An exposed β-strand poses a particular chemical problem: a partner must match its backbone hydrogen bonds while also suiting the side chains around it, some greasy and some charged. The site here, on the bacterial ATP-dependent DNA helicase RecG, has such a strand flanked by helices and loops, and the binder is a 76-residue miniprotein. All structures and binding effects below come from computation, not measurement.

Target sequence: MHTDIKLQAAQLEQLKQREHPACQRLIVEELTAHQLSMLYRRKQLHQHKAPKCDSDSPLAQKLLDNLPFSLTGAQDRVVKEITSDMATSIPMLRLVQGDVGAGKTLVAALAACYALDSGWQVAVMAPTEILAEQHLINFKAWFEPLDIGVGWLAGKQTAKQRREALAQVAENEVQIVVGTHALFQESVVFAKLGLAIIDEQHRFGVEQRMALTDKGVADSTPHQLIMTATPSRVRSR

Starting binder: MTYEERAKAIFADVPGIRVDAAYEEDDGESYLRIRIVDPDTGEPLPEFENFSITFFEPVPDEDLRAARARTVELLQ

Backbone model:
């Protein structure tokens, strides 16, 4: 990126010479402001350290031992790639895409094990309460037998339920928090958020993603694992 | 075309980046991994350090184009 500003200047000069001044002014203003905003934001994010995770996870082994089946080779390799990324000092951002049968949730749960073993909390977000409840059921079944507290934050809660849930998250009484967009709210304070798992059937906005990355502690930016649904139909493969 | 070639072609018009695509196969199951690199050096682009996209098969062109759109959004 070391030549990006020089390239933009050359592009701008060519546009000015194309005899369309009003168009040139609009293009220059939008391009320049947008590029500077993106570069500034990226540099600010890269100033923060990642929540470092060890490359070994006893929890992951226990979770695997409790499953009635084994990982596929591809799932195992992708988990190894994810955990290698989480072991660096740079926050991971990984998009995982595939059709419904790809086992993405299990891959995400194994990534969570590595964050948990390194002392970090994990957030699991879904776009609807129905999808979030499906994740809650799975994560409780996998993690409560391993003595990992699993919490819930969603829009359909009484004020008392919400206050109790917020306190559990803030005091690290639950280490995995499952929910909806409610997790983006300023009132949600994590004791030590290290990994955000986002089930994105509809794209979350940039502002919502930035709100979650700001929930890291001590200048850390949480790792992000985004599980995306494919927009393609089955027959288009 | 290989999955790597298809990914490179679909991302080719995104300015300022080049994709580094790798097709991985293990025990008869496969996935495609994409990373964003500097077009001149081939090294990870600073804005996309520790960024990647993983596709479990099948990987139709529509899914690659959706990932392209997502990558463009992340650039913004």
């Amino acid at each position: 990126m070391h030549t990006d500003i020089k390239l933009q200047a050359a592009q701008l000069e060519q546009l000015k010479q194309r005899e369309h001044p009003a168009c040139q002014r609009l293009i220059v203003e939008e391009l320049t402001a947008h590029q500077l905003s993106m570069l500034y934001r990226r540099k600010q994010l890269h100033q923060h350290k990642a929540p470092k995770c060890d490359s070994d996870s006893p929890l992951a082994q226990k979770l695997l031992d409790n499953l009635p089946f084994s990982l596929t080779g591809a799932q195992d390799r992708v988990v190894k790639e994810i955990t290698s990324d989480m072991a660096t000092s740079i926050p991971m951002l990984r998009l995982v895409q595939g059709d419904v049968g790809a086992g993405k949730t299990l891959v995400a749960a194994l990534a969570a094990c590595y964050a948990l073993d390194s002392g970090w909390q994990v957030a699991v977000m879904a776009p609807t309460e129905i999808l979030a409840e499906q994740h809650l059921i799975n994560f409780k079944a996998w993690f409560e037998p391993l003595d990992i507290g699993v919490g819930w934050l969603a829009g359909k809660q009484t004020a008392k339920q919400r206050r109790e849930a917020l306190a559990q998250v803030a005091e690290n009484e639950v280490q995995i928090v499952v929910g909806t967009h409610a997790l983006f709210q300023e009132s949600v304070v994590f004791a030590k958020l290290g990994l955000a798992i986002i089930d994105e059937q509809h794209r979350f906005g940039v502002e919502q993603r930035m709100a979650l990355t700001d929930k890291g502690v001590a200048d850390s930016t949480p790792h992000q694992l985004i599980m995306t649904a494919t927009p393609s139909r089955v027959r288009s493969r | 075309m290989t999955y790597e070639e298809r990914a490179k072609a679909i991302f080719a018009d995104v300015p300022g980046i080049r994709v580094d695509a790798a097709y991985e196969e293990d025990d008869g199951e496969s996935y495609l991994r994409i990373r964003i690199v500097d077009p001149d050096t081939g090294e990870p682009l600073p804005e996309f350090e520790n960024f990647s996209i993983t596709f479990f098969e099948p990987v139709p062109d529509e899914d690659l184009r959706a990932a392209r759109a997502r990558t463009v959004e992340l650039l913004q």

The binder's third strand pairs with target Leu93 to Gln97, while its second strand lies against the helix carrying Arg77 and Glu81. Changes always refer to the binder, and each variant is compared with the incumbent, the best design so far.

## Variant 1: p.Asn50Asp and p.Ala67Leu

Binder Asn50, in the loop before the third strand, nestles among target Asp85, Ile90, Pro91 and Met92, hydrogen-bonding to Thr88 and the backbones of Asp85, Ile90 and Leu93. Ala67, in the second helix, grazes target Gln97.

In a word, the prediction is worse, and by a lot. No reliable bound arrangement emerges. Aspartate cannot donate the amide's hydrogen bonds and brings negative charge near Asp85, a plausible cause, though leucine may contribute.

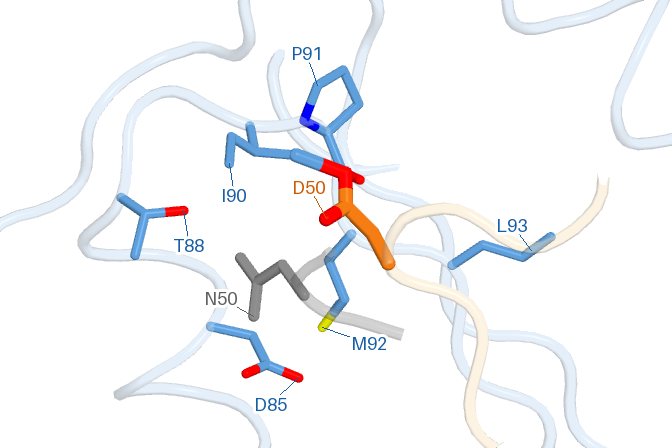
p.Asn50Asp beside target Asp85, Thr88 and Ile90, with the old side chain gray, the new one orange and target residues blue. Only one of the repeated predictions is pictured each time, with dashes for its possible hydrogen bonds; the text goes by what most predictions agree on, which may be fewer bonds.

## Variant 2: p.Thr54Phe and p.Phe56Asn

Both positions lie in the third strand and touch target Val78 and Val96. Thr54 also hydrogen-bonds to target Arg94, and Phe56 reaches Ala74 and Gln75.

The complex is predicted to bind far less tightly than the incumbent. The binder finds no convincing placement. A ring at 54 may crowd the interface, while asparagine at 56 gives up hydrophobic cover; either could be responsible.

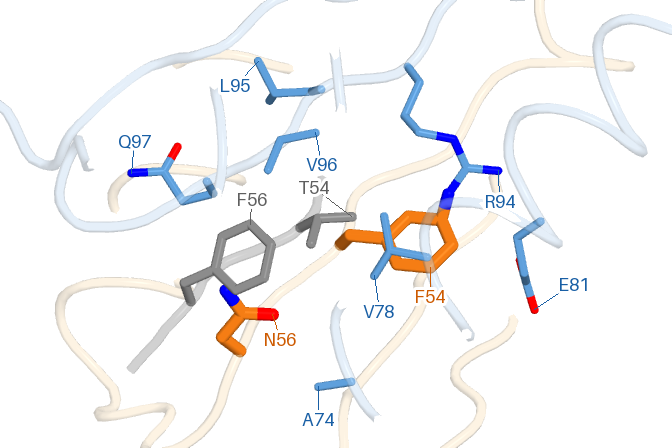
p.Thr54Phe and p.Phe56Asn with target Ala74, Val78, Arg94 and Val96.

## Variant 3: p.Thr54Asp and p.Asp63Trp

Binder Thr54 sits between the target's valines and Arg94. Asp63, in the second helix, only brushes target Gln97, Thr230 and Pro231.

This pair on the target: a probable large impairment. Asp54 forms a salt bridge with Arg94 but leaves Val78, Trp63 lies against target Ala229 to Pro231, and the binder moves. Burying a carboxylate beside Val96 may cost more than the bridge returns, although tryptophan's bulk could also matter.

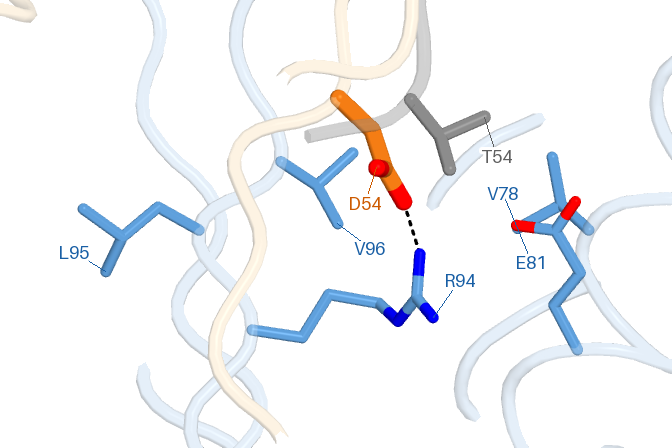
p.Thr54Asp among target Val78, Glu81, Arg94 and Val96.

## Variant 4: p.Glu24Asp

Binder Glu24, in the first strand, makes only glancing contact with target Glu81.

Summed up briefly, the prediction is much worse. Asp24 has no lasting partner, and the binder repositions, parting its Tyr31 from target Ala74 and its Asn50 from Pro91. Local contacts do not explain so large an effect; aspartate's poor strand propensity might.

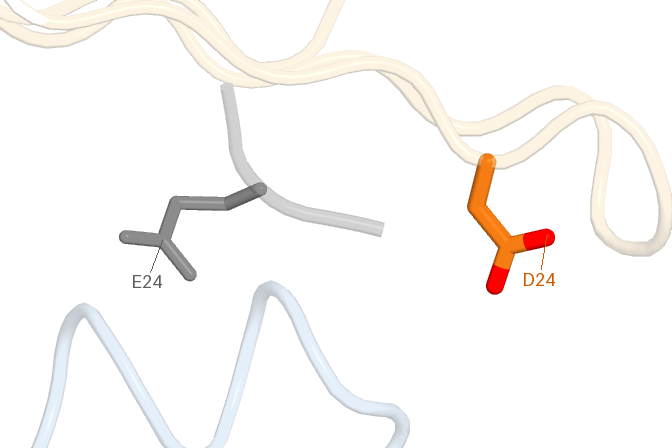
p.Glu24Asp, with the old binder overlaid on the new pose and no target residue near enough to draw.

## Variant 5: p.Glu62Asn and p.Leu75Glu

In the second helix, Glu62 skims target Pro231, Arg233 and Ser236, while Leu75 makes no consistent contact.

Modelled binding is far weaker than the incumbent's. Neither new residue engages the target, yet the binder shifts and its Tyr31 leaves target Ala74 and Val78. The cause is unclear, though either change might destabilize the helix or its seating.

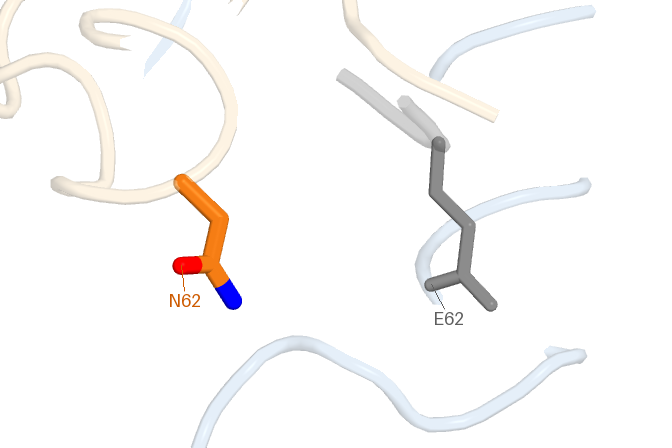
p.Glu62Asn, with the old binder overlaid on the new pose and no target residue within drawing range.

## Variant 6: p.Asp63Gln and p.Arg70Phe

Binder Asp63 lies at the fringe near target Gln97. Arg70, further along the helix, touches target Leu95 and forms a salt bridge with Glu200, but also presses against the like-charged Arg203.

This pair on RecG: a probable improvement, and both changes enter the incumbent. Gln63 rests against Gln97, and Phe70 settles onto target Leu93, Leu95 and Phe204, while binder Phe51 releases Leu95. Covering a hydrophobic patch and removing repulsion plausibly outweigh the lost salt bridge, but neither change is tested alone.

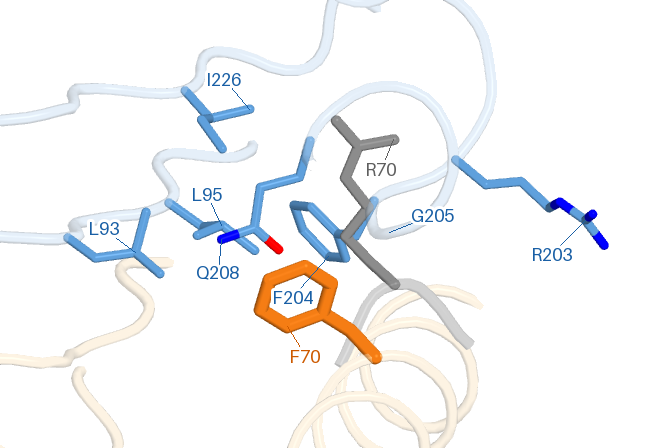
p.Arg70Phe near target Leu93, Leu95, Arg203 and Phe204.

## Variant 7: p.Glu29Ser

Binder Glu29, in the second strand, hydrogen-bonds to target Thr72 and leans against it and Ala74.

If I had to give the prediction one word, it would be better, and the change is kept. Ser29 hydrogen-bonds to the backbone of target Gly73 and Ala74, where a helix begins. A short hydroxyl side chain probably satisfies these exposed backbone groups with less loss of freedom than a long glutamate.

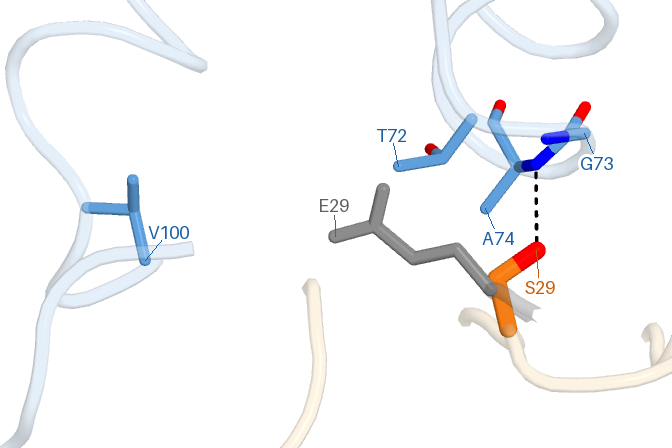
p.Glu29Ser beside target Thr72, Gly73 and Ala74.

## Variant 8: p.Ser52Ala

Binder Ser52, in the third strand, pairs through its backbone with target Leu93 and Leu95 and hydrogen-bonds to Arg94.

The complex is expected to bind about as tightly as the incumbent, which stays. Ala52 preserves the pairing and touches Arg94 without the hydrogen bond, suggesting that the hydroxyl is dispensable.

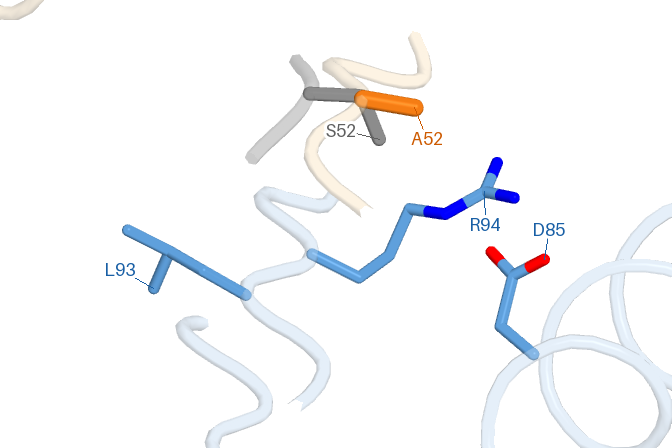
p.Ser52Ala with target Asp85, Leu93 and Arg94.

## Variant 9: p.Glu24Asp and p.Thr54Val

In the current incumbent, binder Glu24 forms a salt bridge with target Arg77. Thr54 still contacts target Val78, Val96 and Arg94.

These changes on the target: a probable impairment. The binder slides, and Asp24 meets Gly73 instead of Arg77. Val54 keeps the strand pairing but loses the Arg94 hydrogen bond and both valine contacts. Since p.Glu24Asp already fares badly alone, valine's share is uncertain.

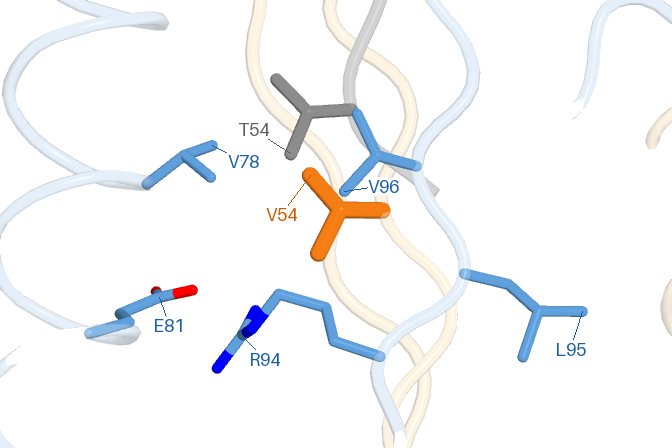
p.Thr54Val with target Val78, Arg94 and Val96.

## Variant 10: p.Gln63Lys

Binder Gln63 rests against target Gln97 from the second helix.

In a word, the prediction is neutral, so glutamine remains. Lys63 forms a salt bridge with target Asp99, while binder Phe70 loses Leu93. An ion pair at the rim may gain little over contact with water.

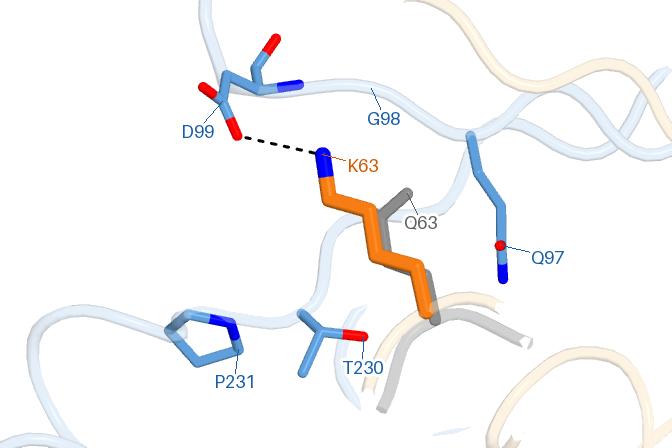
p.Gln63Lys near target Gln97, Asp99 and Pro231.

## Variant 11: p.Asn50Val

Binder Asn50 holds its hydrogen-bond network in the pocket around target Asp85, Thr88 and Ile90.

The computed complex binds far less tightly than the incumbent. No trustworthy placement is found. Valine, like aspartate earlier, lacks the amide's hydrogen-bond donor, and this lone change strengthens the inference that the pocket needs it.

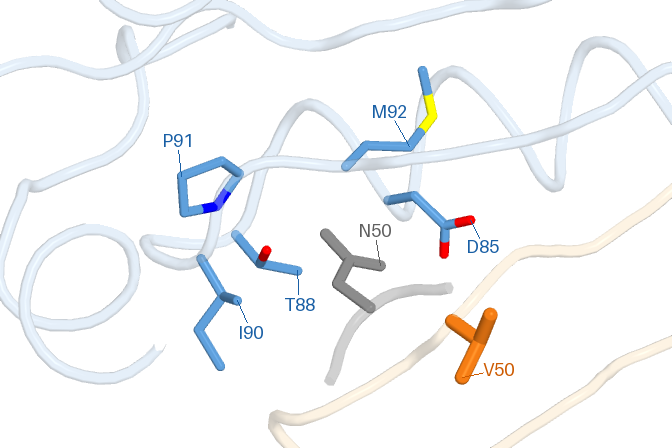
p.Asn50Val, overlaid on the earlier design's pose, with target Asp85, Thr88, Ile90 and Met92.

## Variant 12: p.Pro58Ile

Binder Pro58, in the loop after the third strand, just grazes target Asp99.

p.Pro58Ile on the target: probably a severe impairment. Ile58 finds no stable contact, though binder Asp26 gains a salt bridge with target Arg77. Contacts hardly account for the loss; proline may instead hold the loop in shape.

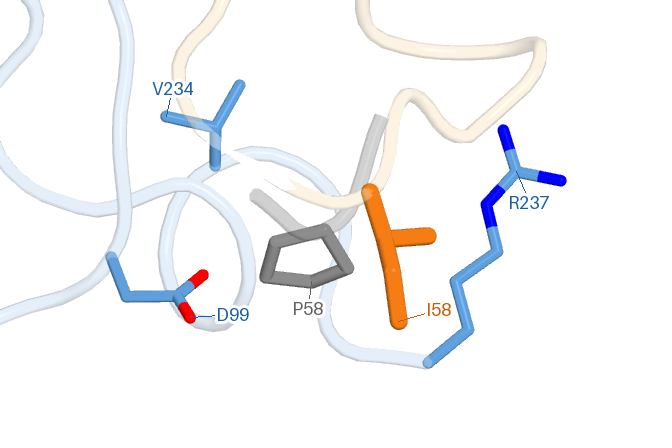
p.Pro58Ile near target Asp99, Val234 and Arg237.

## Variant 13: p.Glu25Gln

Binder Glu25, in the first strand, lightly touches target Arg77.

The one-word prediction is neutral, and the incumbent stands. Gln25 makes the same faint contact, so the charge here appears to contribute little.

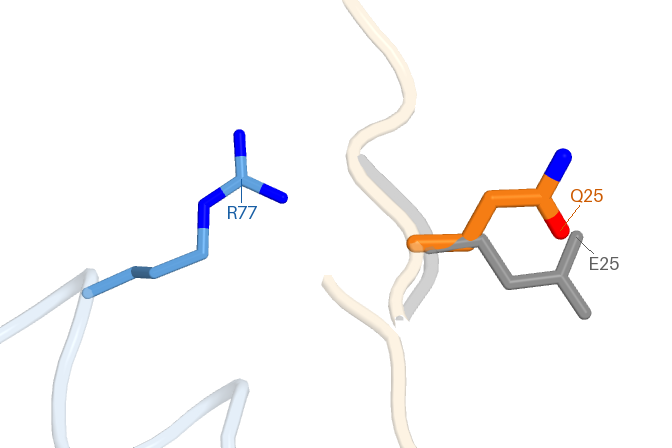
p.Glu25Gln beside target Arg77.

## Variant 14: p.Arg18Glu and p.Thr54Val

Binder Arg18, in the first strand, has no regular target partner. Thr54 links target Arg94 with Val78 and Val96.

The complex is predicted to bind less tightly than the incumbent. Glu18 stays unengaged, while Val54 again loses the hydrogen bond and valine contacts as the binder moves. The repetition suggests that threonine's hydroxyl helps position the strand, although the charge reversal could contribute.

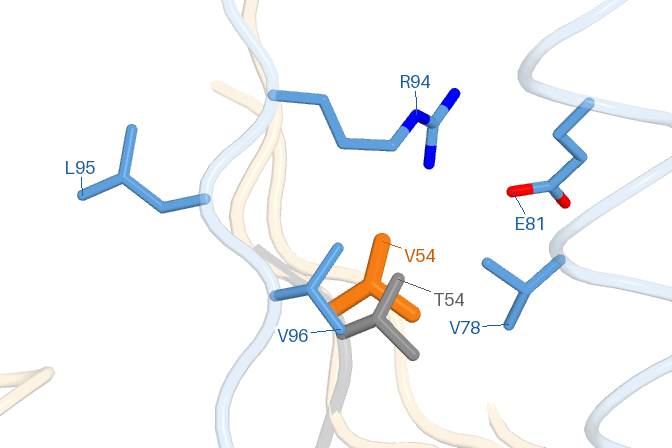
p.Thr54Val among target Val78, Glu81, Arg94 and Val96.

## Variant 15: p.Tyr31Phe and p.Pro58Gln

Binder Tyr31, in the second strand, covers target Ala74, Arg77, Val78 and Glu81, hydrogen-bonding to the last. Pro58 lies at the edge of target Asp99.

This pair on RecG: a probable major impairment. Phe31 keeps the packing without the hydrogen bond, and Gln58 has no lasting contact. Losing proline could suffice, as with isoleucine, so the value of the tyrosine hydroxyl remains unresolved.

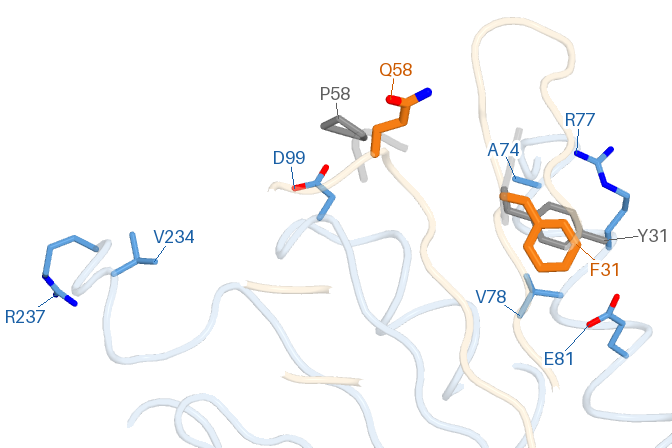
p.Tyr31Phe and p.Pro58Gln with target Arg77, Val78, Glu81 and Asp99.

## Variant 16: p.Glu25Lys and p.Gln63Asn

Binder Glu25 brushes target Arg77, and Gln63 lies against target Gln97.

Put in a word, the prediction is neutral, and neither change is kept. Lys25 loses touch with the target, while Asn63 adds a hydrogen bond to Gln97. Together with the earlier single changes, this suggests that both positions tolerate varied polar residues.

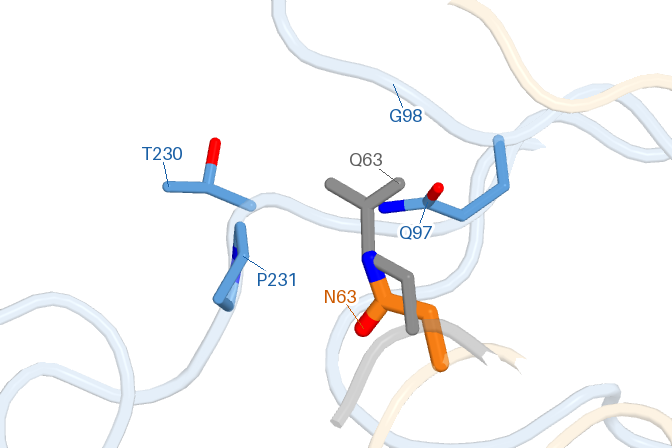
p.Gln63Asn near target Gln97, Gly98 and Thr230.

## Variant 17: p.Phe55Leu

Binder Phe55, in the third strand, leans on target Gln97.

Expected binding is about as tight as the incumbent's, so phenylalanine stays. Leu55 retains the contact, though the binder shifts and its Phe70 leaves target Leu93. Hydrophobic bulk seems sufficient here without a ring.

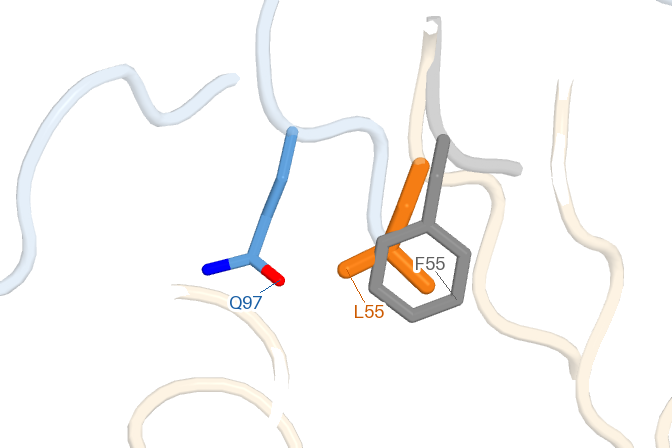
p.Phe55Leu beside target Gln97.

## The resulting design

The best design is variant 7, carrying p.Glu29Ser, p.Asp63Gln and p.Arg70Phe. It is predicted to bind far better than the start, with a confidently modelled interface.

Final binder: MTYEERAKAIFADVPGIRVDAAYEEDDGSSYLRIRIVDPDTGEPLPEFENFSITFFEPVPDEQLRAARAFTVELLQ

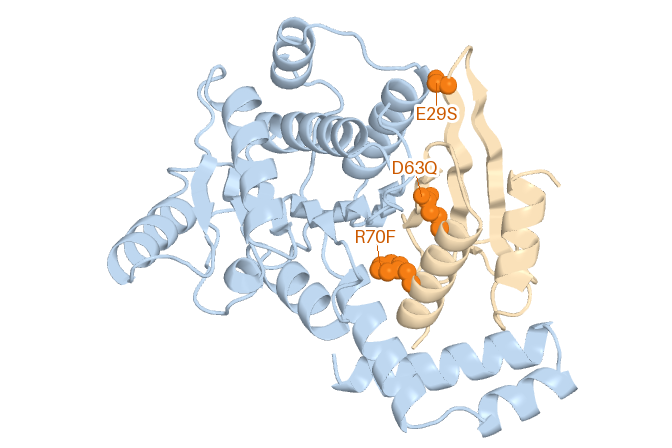
The final complex, with the target pale blue, the binder pale orange and side chains that differ from the start shown as orange spheres.

The predictions favor a binder strand paired with target Leu93 to Gln97 and anchored by an amide, Asn50, in the pocket around Asp85 and Thr88. They favor aromatic cover on both sides: binder Tyr31 and Phe56 over target Ala74 and Val78, and Phe70 over Leu93 and Leu95. Small, polar Thr54 appears to suit the space between Arg94 and the valines. Support for these aromatics and the threonine comes from contacts and paired changes, so it is less direct.

At the edges, the predictions favor a short hydroxyl at binder position 29 for the backbone of target Gly73 and Ala74, glutamate at 24 within reach of Arg77, and proline at 58. Positions 25 and 63 accept several polar side chains, 52 accepts alanine and 55 accepts leucine. The computed outcomes argue against removing the Asn50 amide, shortening Glu24, replacing Pro58 or Thr54, and assuming that a residue with little target contact is free to change.